Side-chain edits to an antibody Fv directed at a Bacillota cytoplasmic protein

The starting design was an antibody Fv whose heavy chain (HC) and light chain (LC) both rested against the target, a cytoplasmic protein from Bacillota. All structures and binding effects described here were predicted by computation, and none was measured.

Target sequence: MMEYIKAHKYSSNHRNQLLRDKKCGCFYCLKIFSPKEIVDWVEDIGGTGICPYCGTDSIISESSGYQITKEFLIEMKNYWFNKNNNE

Starting design: VH: QVQLVESGPEMRKPGESLKISCKTSGYTFTFFEIAWVRQLPGKGLQWMGIIDPEDGDTRYHPSVQGHVTMSTDSSLTTAYLQWSSLKASDTGIYYCARVILSSSGELKITSWGQGTLVTVSS VL: DIQLTQSPDSLAVSLGERATINCKSSQSLLEPDLEVNLLAWYQHKSGQPPKLLFFWASQRASGVSDRFSGSGSGTDFTLTIDNLQAEDVALYYCQHSDSKPINFGQGTKLEIK

Modelled complex:
């Protein structure tokens, strides 16, 4: 399974991780930012951050173990958001 | 805090026009779509349609296509649901809802308005 | 479009007992990459907006009592309410959406027997 597929599980129920991390990124709008900027949440039990720049639930952070780079976020975007549109 | 506040109850006769509103606050209006969901007497919840405030892209449920119009005003952070000619069968409760596009492919409802009662009778 | 059919249409259950509501979809709701079922449950009490109970079939929403549970996969799903309380009297809906229309089941009315 490709790393950008496996990484998706770290984009939900992650309030505790986001509270501890210094860097996160959105794989819809490709912004990289501090988790402290997150002010809106899907109210599941674990808390899912909503991107403050685009409004999607597409944030991954350092605690995922993946590098938070624009290149990696682009791979995630292409797989998770563009797979139906590109076909 | 995210809020969706709908306009108050409406009484109308068949054939009259009506525009109800859903005023939003506490978030960036153009980042989220607005869905309308109704409950007709003795029926369950029915999705009516969804509108993207950024570009006005709108999708209607076939049962209301051509009968209602959805619109937004970004300067007022308000969504609207409008009839040019009401029918008695339009009597019901109308909810607006804030929707996000999820990376799971879902449209997730994150917030609801309180509902607008629309009564259409002779 | 995906159709959701609930059963029963109405249900009367004694206080303290178990209520069971079923939802069947016309197509599988399993998302294969995430291995989750894209089904939500809502509670709708008169005079209030709908309240989310579960998403992904079994993941509890914030503030939902542990007397409620969601289960099932593929096309068959169940909402279970244990130790039924008077405040549980409501309409219950299953709901599914993808990047397409939002679909609700026809609803199940739960009453105290």
């Amino acid at each position: 399974m490709m790393e950008y597929i496996k990484a998706h599980k770290y984009s939900s129920n992650h309030r505790n991780q986001l509270l501890r991390d210094k860097k996160c990124g959105c794989f819809y709008c490709l912004k990289i930012f501090s988790p402290k900027e997150i002010v809106d949440w899907v109210e599941d039990i674990g808390g899912t951050g909503i991107c403050p720049y685009c409004g999607t639930d597409s944030i991954i952070s350092e605690s995922s173990g993946y590098q938070i780079t624009k290149e990696f976020l682009i791979e995630m975007k292409n797989y998770w958001f563009n797979k139906n549109n590109n076909e | 805090q995210v809020q969706l506040v709908e306009s108050g109850p409406e009484m109308r006769k068949p054939g009259e026009s009506l525009k109800i509103s859903c005023k939003t606050s506490g978030y960036t209006f153009t980042f989220f779509e607005i869905a309308w969901v109704r409950q007709l007497p003795g029926k369950g919840l029915q999705w009516m349609g969804i509108i993207d405030p950024e570009d006005g892209d709108t999708r209607y449920h076939p049962s209301v296509q051509g009968h209602v119009t959805m619109s937004t005003d970004s300067s007022l952070t308000t969504a609207y649901l409008q009839w040019s000619s009401l029918k008695a069968s339009d009597t019901g409760i109308y909810y607006c809802a804030r929707v996000i596009l999820s990376s799971s492919g879902e449209l997730k409802i994150t917030s609801w308005g309180q509902g607008t009662l629309v009564t259409v009778s002779s | 479009d995906i159709q959701l059919t609930q059963s029963p249409d109405s249900l009367a259950v004694s206080l303290g007992e178990r209520a069971t509501i079923n939802c069947k979809s016309s197509q599988s709701l399993l998302e294969p990459d995430l291995e989750v079922n894209l089904l939500a449950w809502y509670q709708h009490k008169s005079g209030q907006p709908p309240k989310l109970l579960f998403f992904w079939a079994s993941q509890r929403a914030s503030g939902v009592s542990d007397r409620f549970s969601g289960s099932g996969s593929g096309t068959d799903f169940t909402l279970t309410i244990d130790n039924l309380q008077a405040e549980d009297v409501a309409l219950y809906y299953c709901q599914h959406s993808d990047s397409k229309p939002i679909n609700f089941g026809q609803g199940t009315k739960l009453e105290i027997k």

Residues are numbered sequentially along each chain, not by an antibody scheme. Binder residues carry the prefix HC or LC, and unprefixed residues belong to the target.

The CDR-H3 loop lay across target Asp57 and reached His8, Phe27 and Phe81, with salt bridges from HC Arg98 to Asp40 and from HC Lys108 to Asp57. CDR-H1 covered the stretch from Ile50 to Gly55. CDR-L1 met the helical residues His8, Tyr79, Trp80 and Lys83, while CDR-L2 and the neighbouring framework bordered the loop of Glu43, Asp44 and Ile45.

The first step, HC S103R, replaced a serine that hydrogen-bonded to His8, rested against Phe27 and Phe81, and bonded through its backbone to Asp57. With this edit, the binder was predicted to bind far less avidly than the starting design, which remained the running best. The variant could not be placed reliably on the target. Arginine was probably too long for the space the serine had occupied.

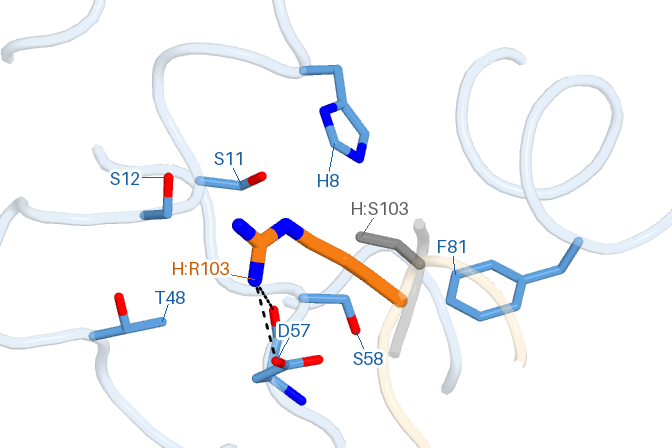
HC S103R near target His8, Asp57 and Phe81, with the old side chain gray, the new one orange and target residues blue. Throughout, dashed lines are the polar contacts of just the one model drawn; the description keeps to bonds found in a majority of the models.

Step 2, HC L101F, altered a leucine lying against Phe81. Swapped into the running best, the edit left predicted binding about the same and was not kept. The phenylalanine still met Phe81, while HC-distant LC Ser62 lost contact with Glu43. An aromatic ring apparently offered no advantage over leucine.

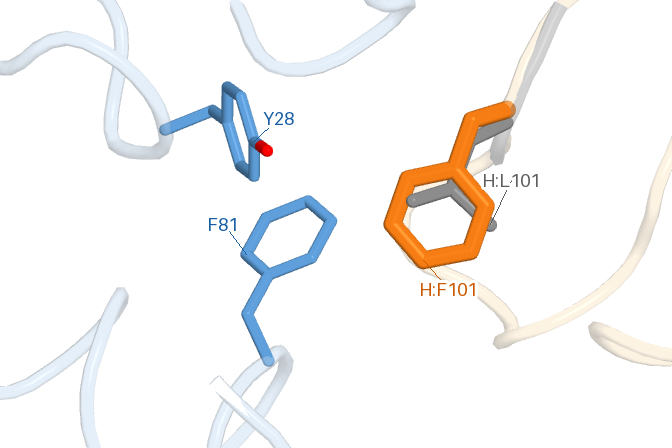
HC L101F beside target Tyr28 and Phe81.

In step 3 the binder was changed by HC S103L, again at the serine touching His8, Phe27, Asp57 and Phe81. What followed was a large impairment of predicted binding. No dependable binding geometry emerged. Although leucine might suit the two phenylalanines, it is bulkier than serine and cannot form a side-chain hydrogen bond to His8, and either difference could have mattered.

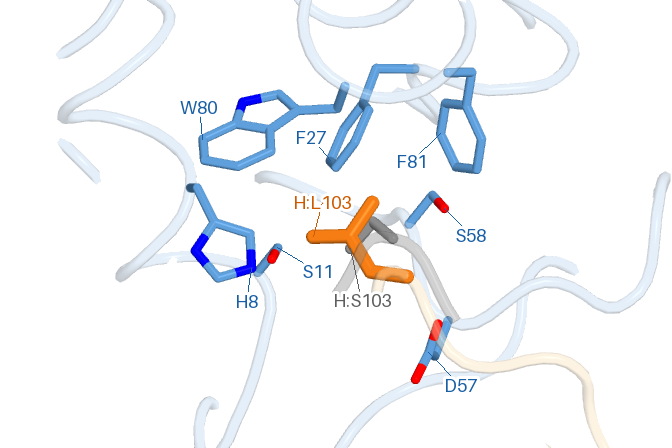
HC S103L among target His8, Phe27, Asp57 and Phe81.

Step 4, LC L34Y/F55G, changed a leucine resting on His8 and Trp80 and a framework phenylalanine resting on Asp44. This variant was computed to bind less strongly than the running best. The tyrosine kept both of the leucine's partners, whereas the glycine only grazed Ile45. New packing appeared elsewhere at Val42, Ile45 and Thr56, but the losses included the salt bridge from LC Glu31 to Lys83. Removing the framework ring may have loosened the fit, though the two edits could not be separated.

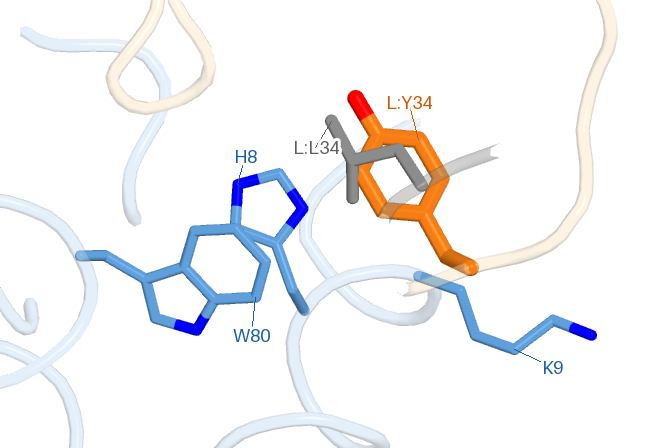
LC L34Y beside target His8, Lys9 and Trp80.

Step 5 considered HC S102G/S103L. The first serine hydrogen-bonded to Asp57, and the second contacted His8, Phe27, Asp57 and Phe81. Relative to the running best, predicted affinity was greatly lowered. The variant's position on the target was uncertain. Because HC S103L had been very damaging alone, nothing could be concluded about the glycine.

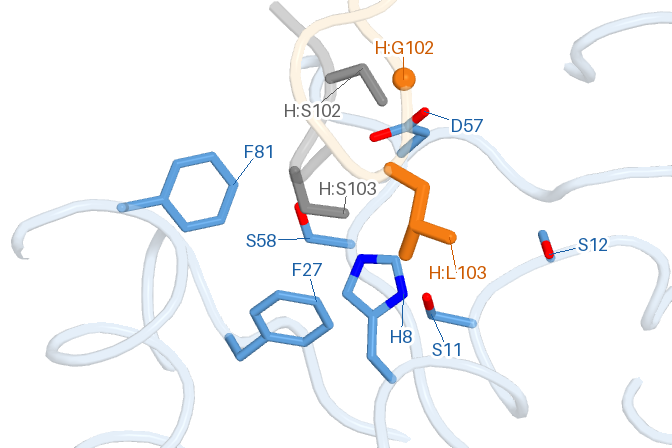
HC S102G/S103L laid onto the earlier design's pose, near target His8, Phe27, Asp57 and Phe81.

Step 6, HC L101K/LC A61P, replaced the leucine against Phe81 and an alanine that just reached Glu43. Introducing the pair raised the computed affinity, and both edits were carried forward in a new running best. The lysine lightly touched Gly55, Thr56 and Asp57, and the proline brushed Glu43 and Asp44. HC Ile100 gained contact with Ile50, and LC Phe55 and LC Gln59 replaced LC Arg60 against Ile45. LC Glu31 lost its salt bridge to Lys83, and LC Ser62 its backbone bond to Glu43. Lysine may have complemented the acidic surface and proline may have stiffened CDR-L2, but neither could be credited individually.

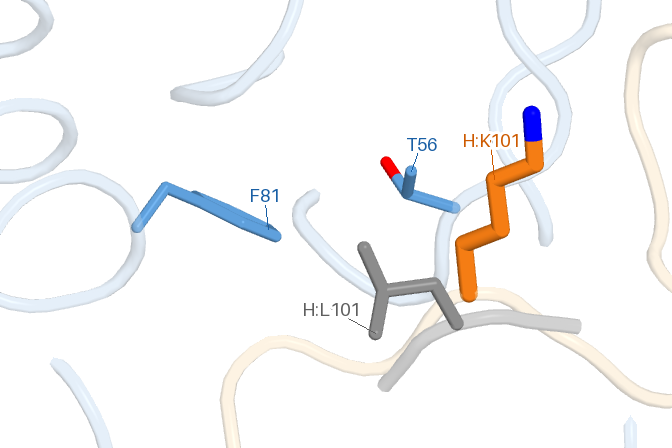
HC L101K beside target Thr56 and Phe81.

Step 7, HC F32Y, added a hydroxyl to a ring lying on Ile50 and Gly55. With this edit, the binder was expected to bind less avidly than the running best. The tyrosine exchanged that packing for a hydrogen bond to Asp40. LC Phe55 also left Ile45, while LC Asp33 reached Ile5. The new polar bond, which must compete with water, probably did not repay the lost nonpolar contact.

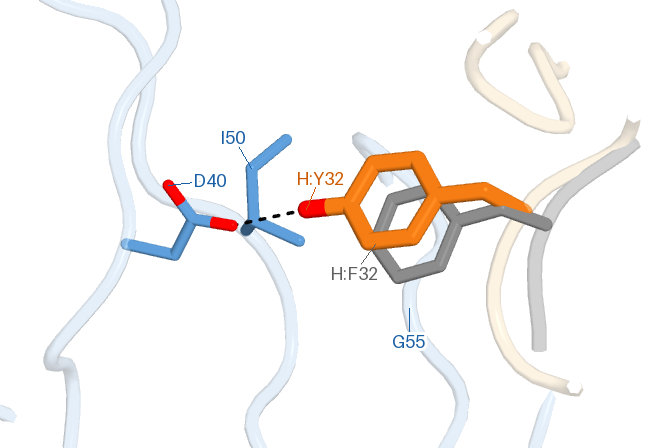
HC F32Y near target Asp40, Ile50 and Gly55.

Step 8, HC T110D, changed a threonine in marginal contact with Val42 and Ile50. Swapped into the running best, it boosted modelled binding and was retained. The aspartate settled against Val42, HC Thr28 formed hydrogen bonds to Asp40, and HC Phe31 extended onto Pro52. The salt bridge from HC Arg98 to Asp40 disappeared, as did some packing at Ile50 and Gly55. Since aspartate is not a natural partner for valine, the benefit more likely came from a repositioning of the heavy-chain loops.

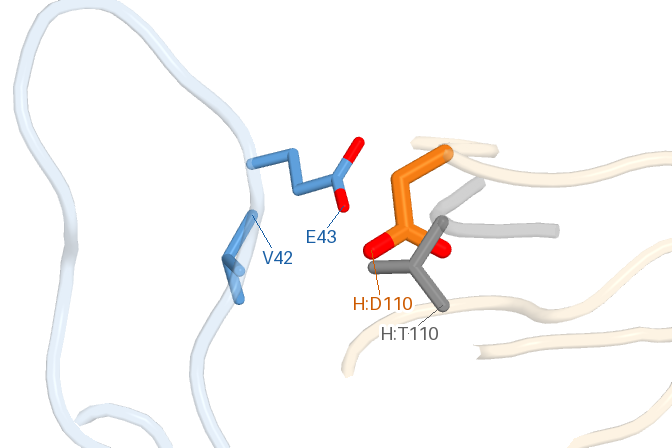
HC T110D near target Val42 and Glu43, with the old binder laid onto the new pose.

In step 9 the binder was changed by HC F32I/LC S62Y. The phenylalanine had been lying against Asp40 and Ile50, and the serine had bonded to the Asp44 backbone through both its own backbone and its hydroxyl. The predicted consequence was impaired binding. The isoleucine only skimmed Asp40 and Gly55, and the tyrosine kept just the backbone bond. Salt bridges to Asp40 and Asp57 returned, but the CDR-H1 contacts gained in step 8 were lost. Poorer seating of that loop was a plausible cause, although either edit could have contributed.

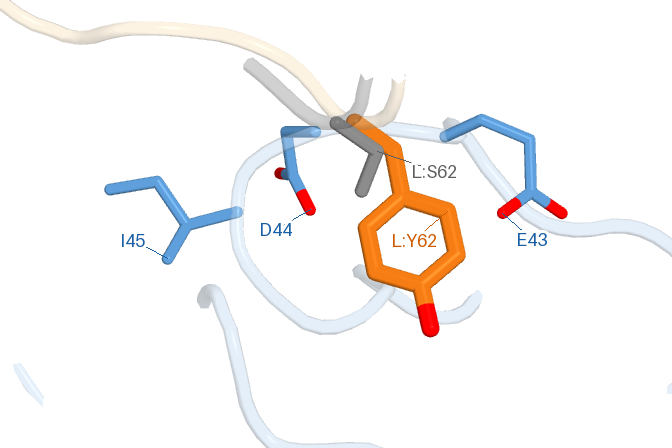
LC S62Y beside target Glu43, Asp44 and Ile45.

Step 10 assessed LC L34M, at the leucine against His8 and Trp80. The variant was predicted to bind less strongly than the running best. Methionine touched the same residues, while LC Phe55 and LC Ser62 lost contacts with Asp44 and HC Asp110 gained contacts with Glu43. The local contacts did not explain the decline, though a more flexible side chain may have cost more to hold in place.

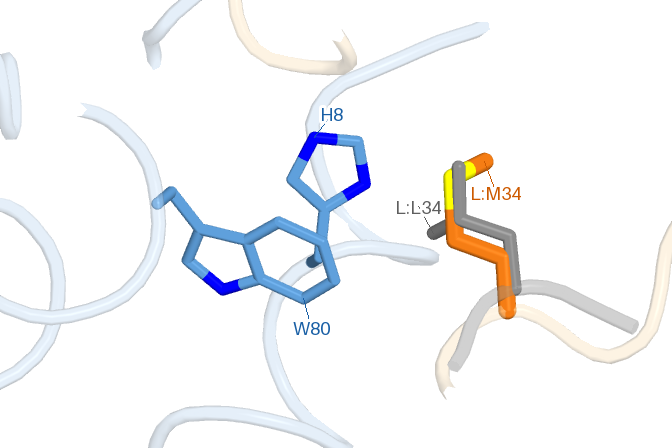
LC L34M beside target His8 and Trp80.

Step 11 considered HC F31K/S102H, replacing a ring spread over Pro52, Tyr53, Cys54 and Gly55 and a serine by then only loosely touching Asp57 and Phe81. Relative to the running best, computed affinity fell sharply. No trustworthy arrangement of the complex was obtained. Loss of the aromatic surface, crowding by histidine, or both could have been responsible.

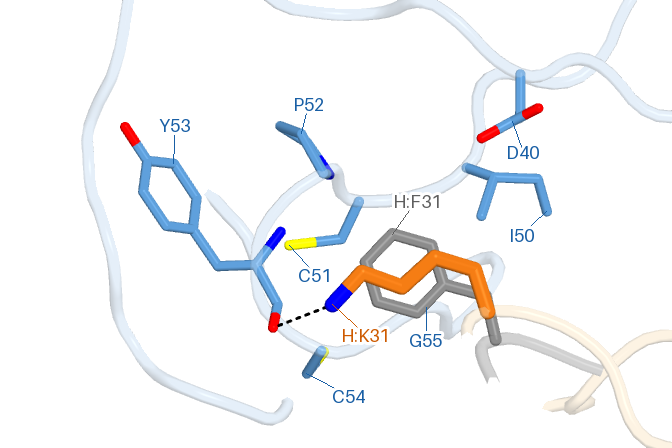
HC F31K near target Pro52, Tyr53, Cys54 and Gly55.

Step 12, HC S103E, replaced the serine whose hydroxyl now bonded to both His8 and Asp57, next to Phe27 and Phe81. Introducing glutamate greatly lowered the predicted affinity. It kept His8 and Phe81 but lost Phe27 and Asp57, and the backbone bond from HC Lys101 to Asp57 also broke. Extra bulk was again a likely cause, perhaps compounded by repulsion from Asp57.

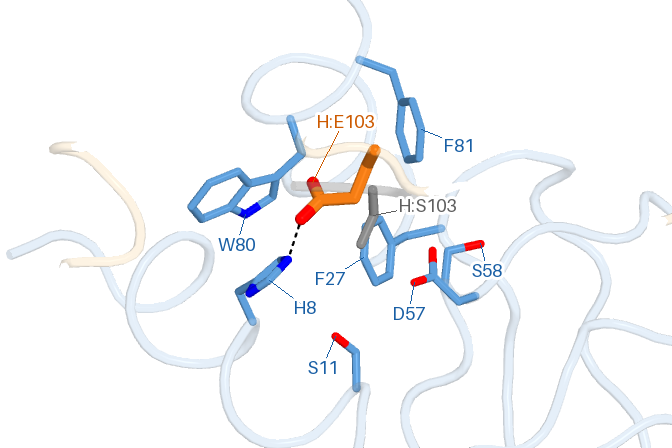
HC S103E among target His8, Phe27, Asp57 and Phe81.

Step 13, HC S103H, changed the same serine bridging His8 and Asp57. With histidine there, the binder was expected to bind far less avidly than the running best. Yet the histidine kept all of the serine's partners and added a hydrogen bond to the Asp57 backbone, while HC Phe31 lost Tyr53. These contacts hardly accounted for so large a drop. Every replacement tried here was larger than serine, which suggested a site that accepted extra volume only with strain.

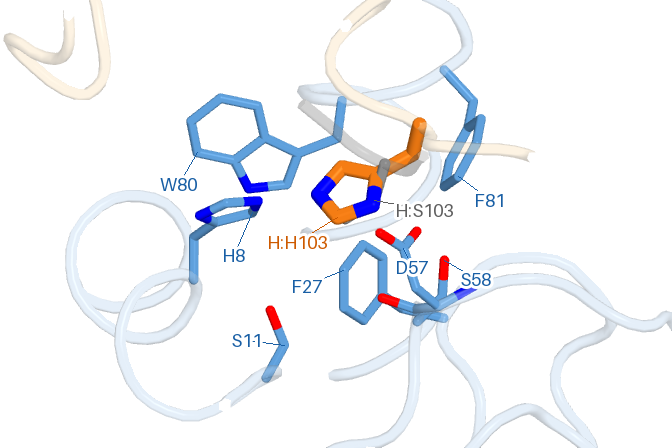
HC S103H among target His8, Phe27, Asp57 and Phe81.

Step 14, HC F31S, removed the ring covering Pro52 through Gly55. Swapped into the running best, the edit severely impaired modelled binding. Serine made only glancing contact with Asp40, Ile50 and Gly55, and the light chain lost contacts at Asp44 and Ile45. This single edit suggested that the target loop needed a broad nonpolar face against it, consistent with step 11.

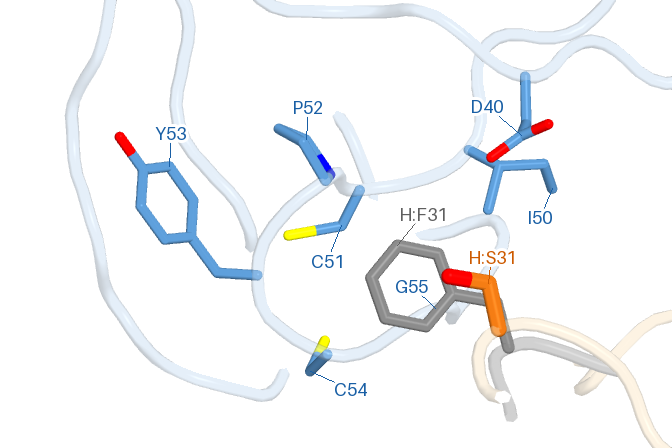
HC F31S near target Asp40 and the Ile50 to Gly55 segment.

In step 15 the binder was changed by HC I100V, shortening an isoleucine that lay against Val42 and Asp57. What followed was a large enhancement of predicted binding, and the variant became the running best. Valine kept both partners and no other contact changed, so the contacts did not explain the gain. Removing one carbon while keeping the branched shape may have relieved crowding.

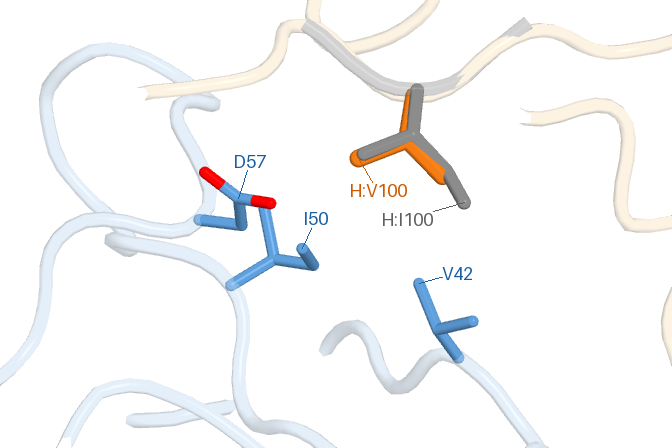
HC I100V near target Val42, Ile50 and Asp57.

Step 16 assessed HC S104H, at a serine that scarcely reached His8. The variant was computed to bind far less strongly than the running best. The new ring pressed against His8, but HC Phe31 lost Tyr53, HC Lys101 lost Thr56 and LC Asp33 lost Ile5. The larger side chain may have gained its local contact by displacing the surrounding loops.

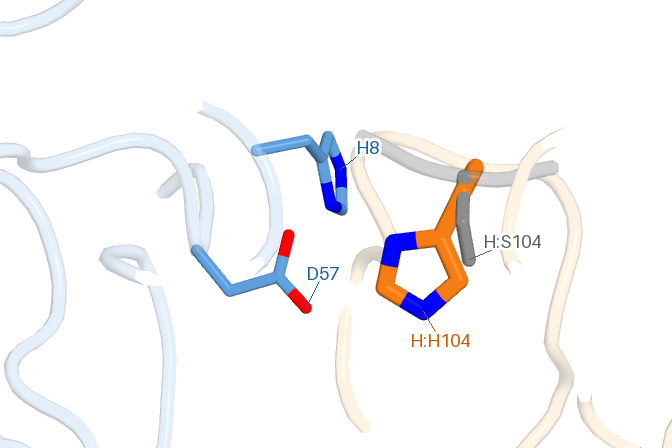
HC S104H beside target His8 and Asp57.

The best design overall was that of step 15, carrying HC I100V/L101K/T110D and LC A61P. It was predicted to bind far better than the starting design, and its interface was modelled with confidence.

Final design: VH: QVQLVESGPEMRKPGESLKISCKTSGYTFTFFEIAWVRQLPGKGLQWMGIIDPEDGDTRYHPSVQGHVTMSTDSSLTTAYLQWSSLKASDTGIYYCARVVKSSSGELKIDSWGQGTLVTVSS VL: DIQLTQSPDSLAVSLGERATINCKSSQSLLEPDLEVNLLAWYQHKSGQPPKLLFFWASQRPSGVSDRFSGSGSGTDFTLTIDNLQAEDVALYYCQHSDSKPINFGQGTKLEIK

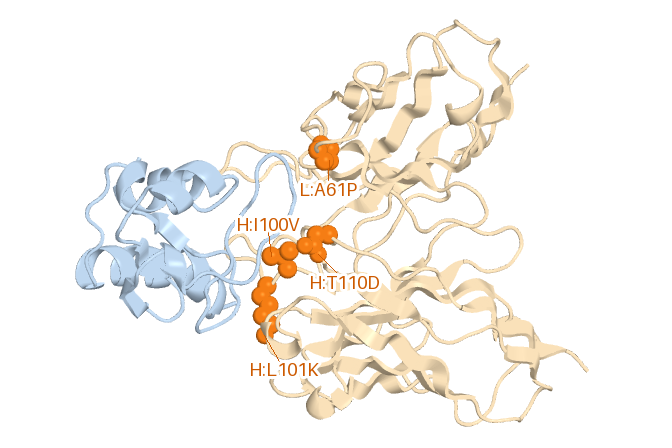
The whole final complex, with the target pale blue, the binder pale orange and the side chains of HC I100V/L101K/T110D and LC A61P as orange spheres.

Against this target, the predictions favored compact side chains at key CDR-H3 positions: serine at HC 103 to bond with His8 and Asp57 beside Phe27 and Phe81, serine over histidine at HC 104, and valine over isoleucine at HC 100 against Val42 and Asp57. They favored phenylalanine at HC 31 to cover Pro52 through Gly55, and at HC 32 against Asp40 and Ile50. Aspartate was preferred to threonine at HC 110, while HC Lys101 and LC Pro61 were supported only as a pair. Leucine was preferred to methionine at LC 34, against His8 and Trp80. Nearby, the acidic LC Glu31 and LC Asp33 paired with Lys83, although neither was varied. The predictions argued against enlarging HC Ser103 or HC Ser104, removing the HC Phe31 ring, or trading the packing of HC Phe32 for a polar bond. Added contacts alone were an unreliable guide to better predicted binding.